Q: The target is a RidA family protein from Pseudomonadota: MNNEEIVRSGTTARWSDTVAWNGLLFLCEVPEKLDADIAAQAREMLGMLAKRLADNDSSPERLLSVTIYLPQAQDLARFNEIWEAWLPASCAPVRACIHAALTNPLMRVEIQAMAARRHSAH

The starting binder is a nanobody, numbered sequentially along its chain: QVKLEESGGGSVQAGGSLRLSCAASGHLFDRYVMGWFRQVPGKEREGVARIDNTTGSTWYADSVRDRFTISQDNAKNTVYLQMNSLKLEDTAIYYCTLVMYGRRGARDFTVVWGQGTQVTVSS

A model of the two together, with the target as the first chain:
Amino acid sequence: MNNEEIVRSGTTARWSDTVAWNGLLFLCEVPEKLDADIAAQAREMLGMLAKRLADNDSSPERLLSVTIYLPQAQDLARFNEIWEAWLPASCAPVRACIHAALTNPLMRVEIQAMAARRHSAH
Amino acid sequence: QVKLEESGGGSVQAGGSLRLSCAASGHLFDRYVMGWFRQVPGKEREGVARIDNTTGSTWYADSVRDRFTISQDNAKNTVYLQMNSLKLEDTAIYYCTLVMYGRRGARDFTVVWGQGTQVTVSS
């Protein structure tokens, strides 16, 4: 695979689950169980993120940049506790965390992430 | 196309009751969550109550818990909000909301908003 090739997975007319280019991995995750509180939604979303990173030759310690959308301002403190507990030590990415409405109004959190992929085993 | 038909709003005195209904029609997905958000002019919309059509699981905002009850008639794809012991602060525009989920993961959803139903509670 050459460095200029763009590789997309899970592509629909509206989104791709992942896009990889030049050793970089781009993805977004949202929680699925939206009748849950912020803590449950955040843990589910971060678990899904970890799994998708692992499936794409990456991991939480290889996160480079994240943007976190929290529609409700009061959720910030609780989200930060869960985020900090989930992160590997000394591996926090560049982070923006903003309050904004999401198009699915049941979501309490969404994350957009960029990560470094491991070089293929060679 | 999915459409929402809302009914049941109006004016009542504090302590009174109203019942809202919302019927979904068109090409519905198998799994969806229906419920209400409300908005006071100048403020952000807030969730009120919702029900998952497949599990029957309900959620209520703390401000309405024990006063409001959401229920469903899945044969008609209709949800009802029974609003009891109404307070002045319940005055708002109530929007029926439908979130439908497809099979391609958590990002595969469609959201439909109703046109809104005024509820006014007076002293």

A: All structures and outcomes here are computed, and none comes from a binding measurement.

Q: The first step is F109L in the binder's CDR3, where the phenylalanine rests against target N104 and M107. What happens?

A: Predicted binding is much weaker, and no reliable bound arrangement emerges. Leucine is also hydrophobic, so the size or flat face of the ring may be what matters. The starting design remains the parent, the best so far, on which each edit is made.

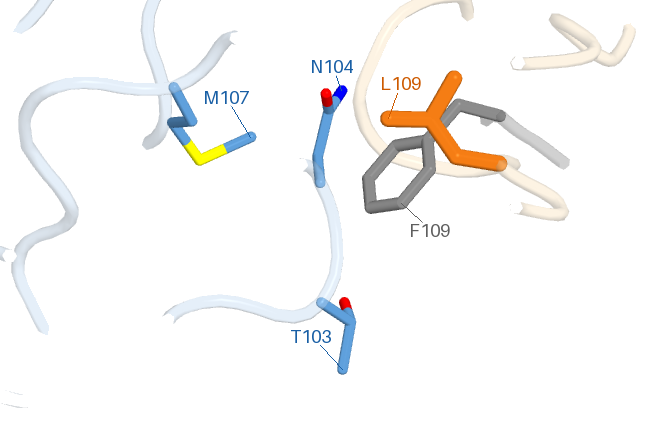
F109L beside target T103, N104 and M107, with the old side chain gray, the new one orange and target residues blue. These views use one predicted model apiece and draw its polar contacts as dashes; the text counts only contacts that most of the models share.

Q: What about R104K? This CDR3 arginine lies against target T12 and W15.

A: Predicted binding is essentially unchanged, so the parent stays. Lysine touches the same residues, suggesting that another long, positive side chain can do the job.

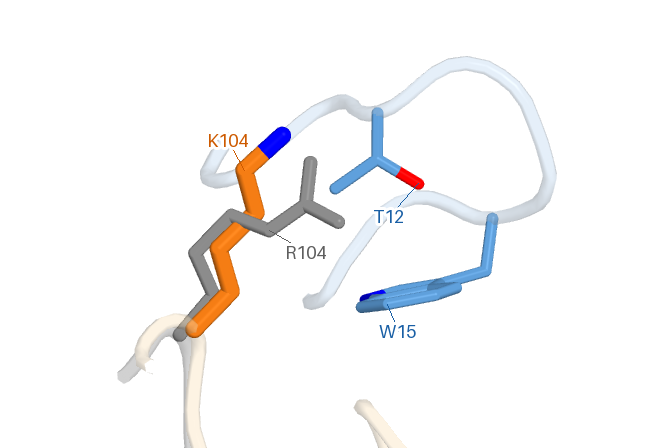
R104K with target T12 and W15.

Q: Binder V111, also in CDR3, contacts target N104 and P105. How does V111P fare?

A: It is predicted to destabilize the complex severely, leaving no trustworthy pose. Proline restricts the backbone and removes its amide hydrogen, which may distort the base of the loop.

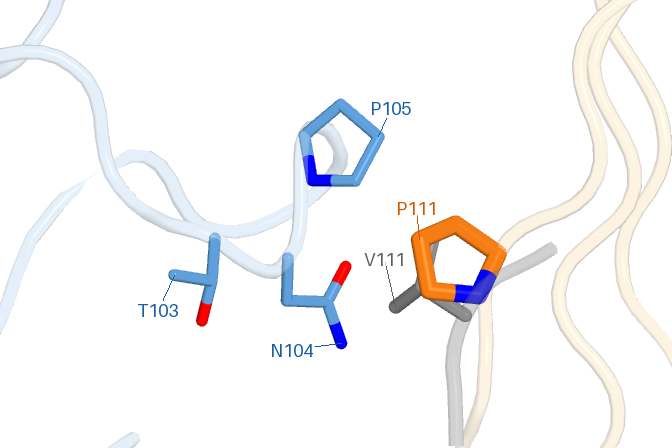
V111P near target T103, N104 and P105.

Q: R104G removes the binder side chain that meets target T12 and W15. What follows?

A: Predicted binding is weaker. Glycine only grazes W15, and a new hydrogen bond from binder R107 to the backbone of target C28 does not compensate. The long side chain probably supplies useful packing against the tryptophan.

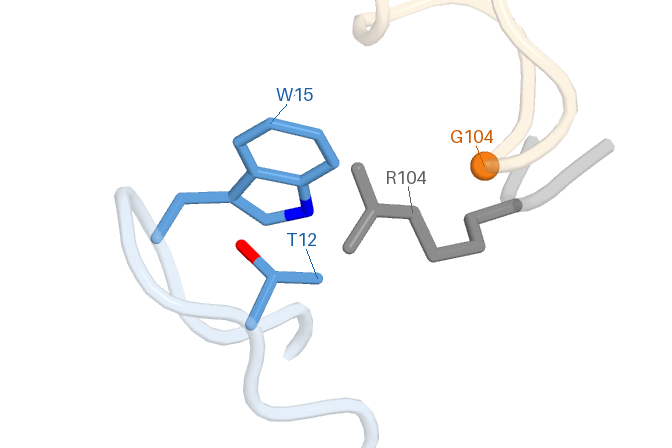
R104G with target T12 and W15.

Q: And R104P, replacing that same arginine beside target T12 and W15?

A: This is predicted to weaken binding sharply, with no dependable placement of the binder. Proline lacks the arginine's reach and may also force an unsuitable bend on CDR3.

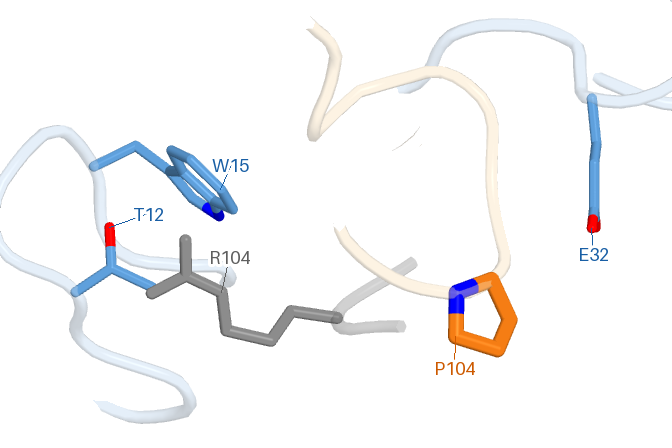
R104P, laid onto the parent's pose, with target T12, W15 and E32.

Q: Binder D108 in CDR3 also touches target W15. What does D108Y do?

A: Predicted binding is far weaker, and the model settles on no convincing pose. Tyrosine may be too bulky here, or aspartate may help shape the loop; without a pose, the cause stays uncertain.

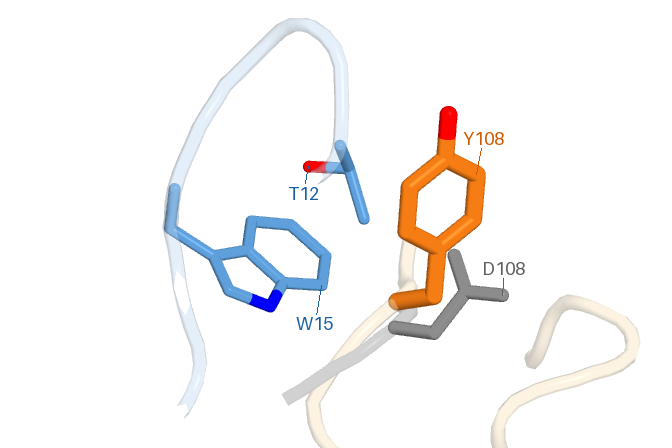
D108Y near target T12 and W15.

Q: Next is V99T in CDR3, where the valine packs against target L106.

A: The edit is predicted to weaken binding. Threonine only brushes target N104, P105 and L106. It has nearly the shape of valine, so the likely cost is a polar hydroxyl facing a hydrophobic patch.

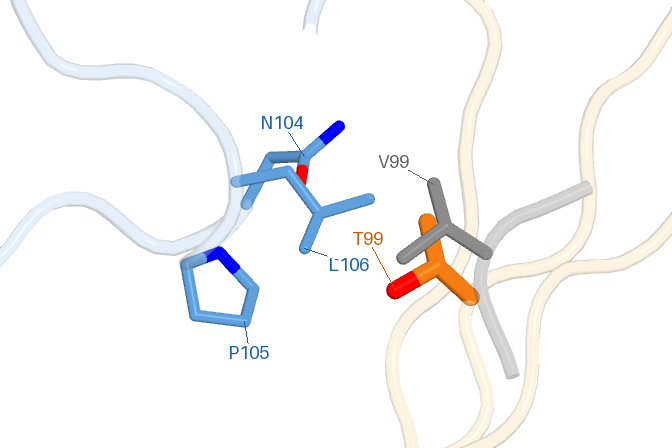
V99T with target N104, P105 and L106.

Q: F29S changes a CDR1 residue that has no lasting contact with the target. What is the result?

A: Predicted binding is stronger, and this variant becomes the parent. Serine makes no lasting contact either, but the interface shifts. Binder R50 now packs against target D35 and binder W59 against target D37, while binder D52 comes near the like-charged D35. Binder F109 loses target M107, and binder V111 loses target N104. The effect is presumably indirect, perhaps through the shape of CDR1.

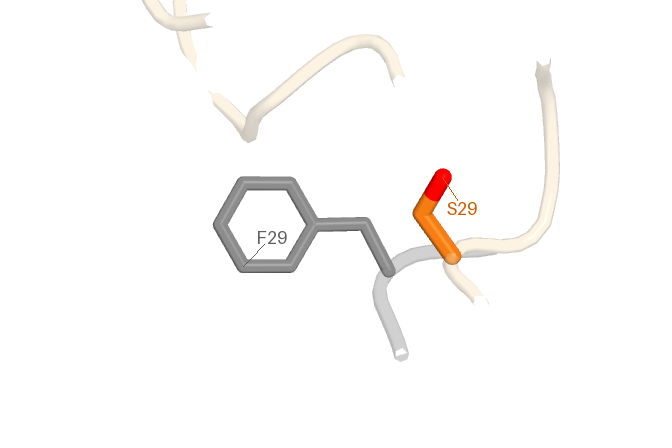
F29S, with no target residue close enough to be drawn.

Q: In this parent, binder R104 packs against target W15, hydrogen bonds to the G10 backbone and forms a salt bridge with D17. What about R104T?

A: It is predicted to destabilize the complex. Threonine keeps just a faint touch on W15. Of the replacements here, only lysine holds up, which points to a need for length and probably positive charge.

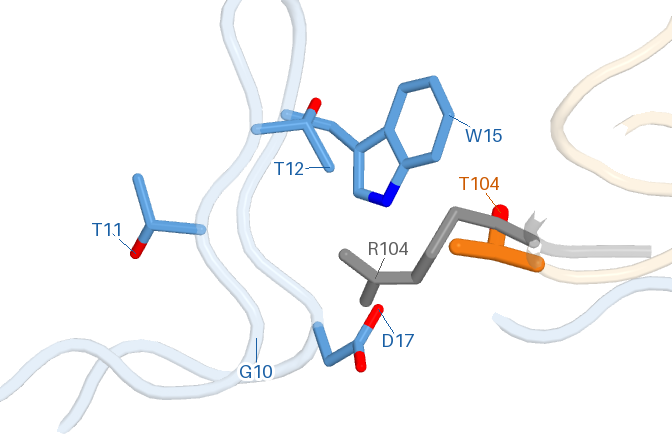
R104T with target G10, T11, T12, W15 and D17.

Q: Binder R50 in CDR2 hydrogen bonds to the backbone of target L34 and A36, packs against D35 and L106, and sits near the like-charged R108. How does R50E do?

A: Predicted binding is much weaker. Glutamate keeps only the L106 contact. Binder W59 loses target D37 and binder Y101 loses target E32, despite some new contacts, including Y101 with target N104. A negative charge is probably unwelcome near the acidic D35 and D37.

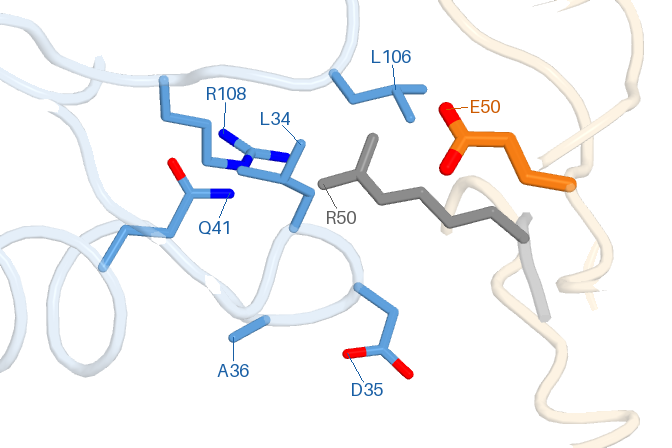
R50E with target L34, D35, A36, Q41, L106 and R108.

Q: What about R107W in CDR3? The arginine lies against target W15 and V30, forms a salt bridge with D17 and hydrogen bonds to the C28 backbone.

A: It is predicted to weaken binding greatly. Tryptophan packs against target C28, E29 and V30, but the W15 contact, salt bridge and hydrogen bond disappear, and binder R50 slips off target D35. A rigid, neutral ring seems unable to replace arginine's mix of packing and polar bonds.

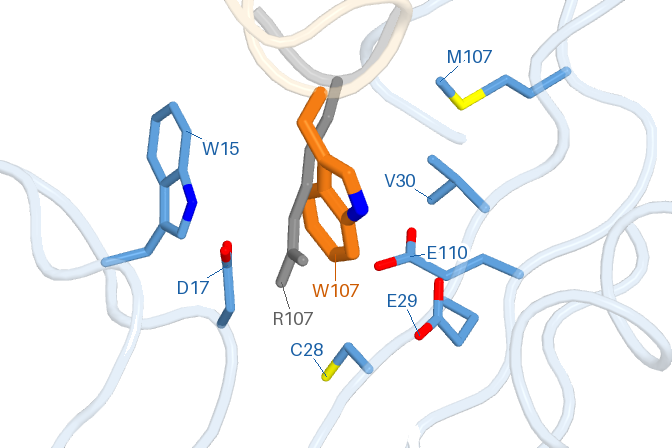
R107W with target W15, D17, C28, E29, V30, M107 and E110.

Q: Binder D52 in CDR2 touches target D35, which carries the same charge. What comes of D52N?

A: The edit is predicted to strengthen binding, so the parent is now F29S+D52N. Asparagine keeps the packing and hydrogen bonds to D35, probably trading repulsion for attraction with little change in size. Binder R31 also gains a salt bridge with target E32, and binder R50 a hydrogen bond to the backbone of target L106.

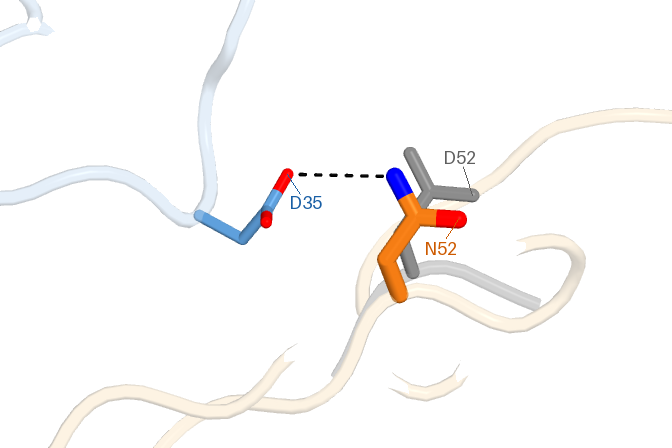
D52N with target D35.

Q: R31I replaces the CDR1 arginine that pairs with target E32. How does that go?

A: The complex is predicted to be strongly destabilized. Isoleucine makes no persistent target contact. Being shorter and uncharged, it cannot form the salt bridge, which likely explains the loss.

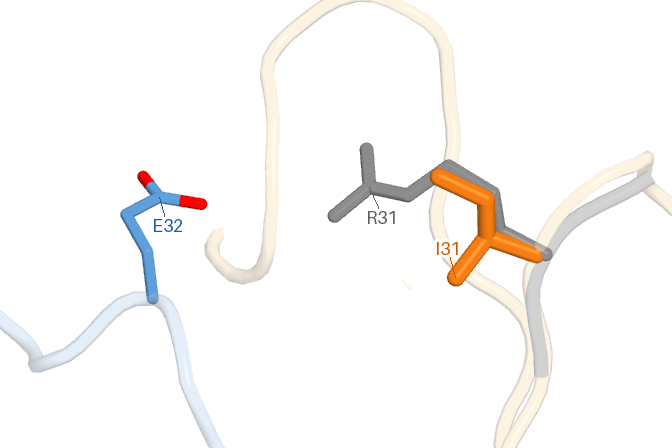
R31I with target E32.

Q: Binder G105 in CDR3 just skims target E32. What does G105Y bring?

A: Predicted binding is far weaker. Tyrosine packs against E32, but binder R31 and Y101 lose their salt bridge and packing there, respectively. Binder R50 swaps its backbone hydrogen bond with target L106 for one with A36. The ring may crowd out better partners for E32, or the loop may need glycine's flexibility.

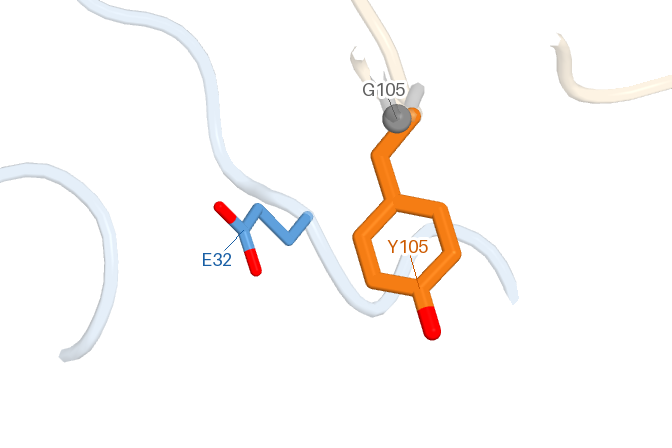
G105Y with target E32.

Q: Binder R50 now hydrogen bonds to the backbone of target L34 and L106 and packs against D35 and L106. What about R50F?

A: Predicted binding stays about level, and the parent is retained. Phenylalanine keeps only the L106 packing, so arginine's charge and hydrogen bonds appear replaceable. Glutamate also touches L106 yet fares much worse, suggesting that the site accepts a hydrophobic ring but not an acid.

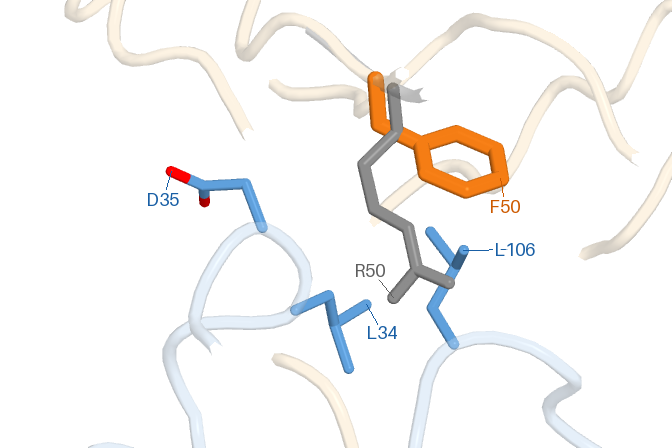
R50F with target L34, D35 and L106.

Q: The next step is W59R in CDR2, where the tryptophan rests on target D37.

A: This is predicted to destabilize the complex substantially. Arginine hydrogen bonds to the backbone of target D35 but leaves D37. Binder R50 loses its hydrogen bond to target L106 and binder R104 its packing on target W15, although binder F109 regains target M107. The broad ring may help seat the binder in a way that a positive charge cannot.

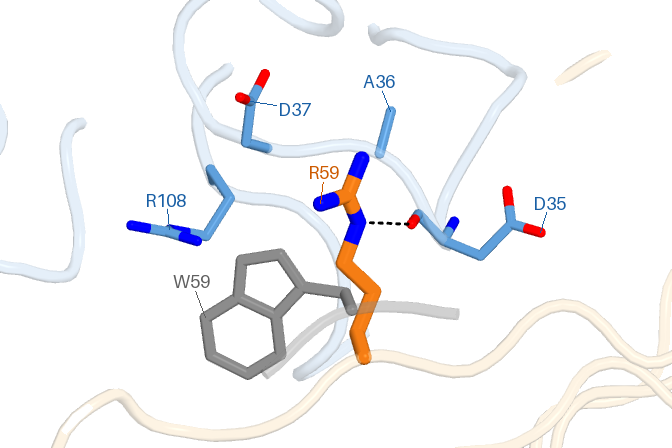
W59R with target D35, A36, D37 and R108.

Q: Binder S57 in CDR2 hydrogen bonds to target D35. What is the effect of S57G?

A: Predicted binding hardly changes, so the parent keeps its serine. Glycine has only marginal contact with D35. The hydrogen bond seems dispensable, perhaps because binder N52 also serves that aspartate.

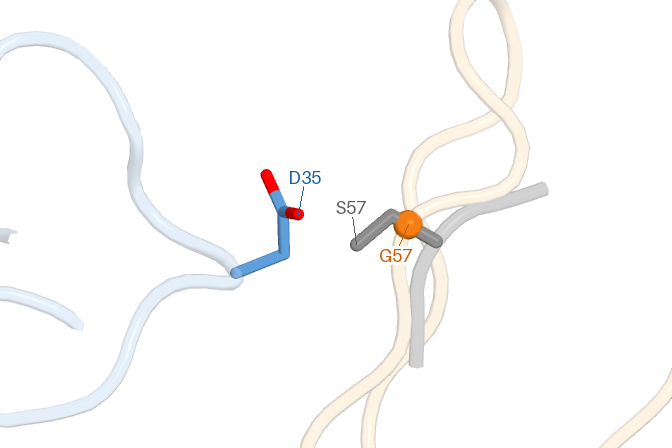
S57G with target D35.

Q: And V33Y? This CDR1 valine packs against target D35 and L106.

A: Predicted binding is weaker. Tyrosine keeps those contacts, adds packing on target L34, and hydrogen bonds to D35 and the L34 backbone. Other contacts appear too, but binder N52 loses its hydrogen bond to D35, and binder R50 loses both its D35 packing and its hydrogen bond to L106. The larger residue probably displaces well-placed neighbors.

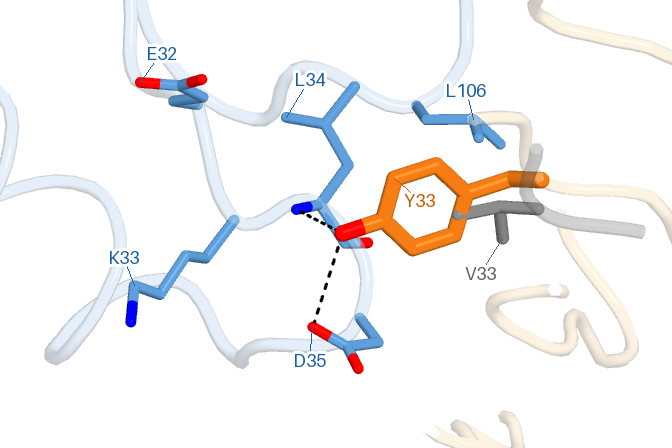
V33Y with target E32, K33, L34, D35 and L106.

Q: Which design comes out best overall?

A: It is F29S+D52N, with a confidently modelled interface and much stronger predicted binding than the start: QVKLEESGGGSVQAGGSLRLSCAASGHLSDRYVMGWFRQVPGKEREGVARINNTTGSTWYADSVRDRFTISQDNAKNTVYLQMNSLKLEDTAIYYCTLVMYGRRGARDFTVVWGQGTQVTVSS

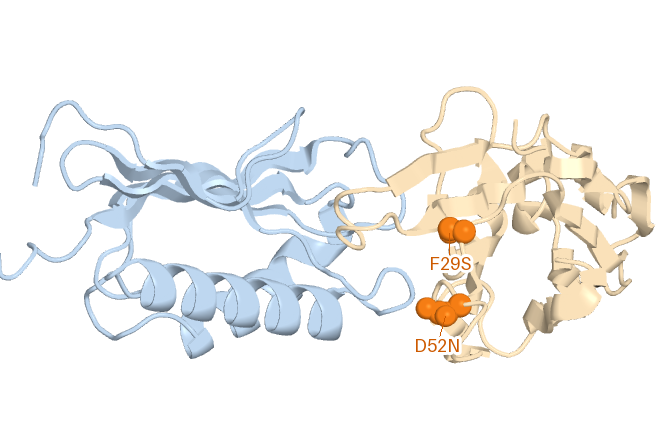
The whole final complex, with the target pale blue, the binder pale orange and the side chains that differ from the start as orange spheres.

Q: What does this target want from a binder?

A: The predictions favor hydrophobic cover for the target loop from T103 to L106. That means binder F109 rather than leucine, V99 rather than threonine, a compact V33 and V111, supported by the untested framework residues F37 and W113.

Around target W15 and D17, they favor a long, positive side chain at binder position 104, arginine at 107 and aspartate rather than tyrosine at 108. Along the acidic loop from target E32 to D37, they favor binder R31 for the salt bridge, a neutral hydrogen-bond donor such as N52, and the ring of W59. Binder position 50 accepts arginine or phenylalanine, and 57 serine or glycine. Away from the interface, serine is preferred to phenylalanine at 29.

They disfavor acids at binder positions 50 and 52, proline at 104 or 111, and bulky rings at 33, 105, 107 or 108, where any added contacts tend to come at the expense of existing ones.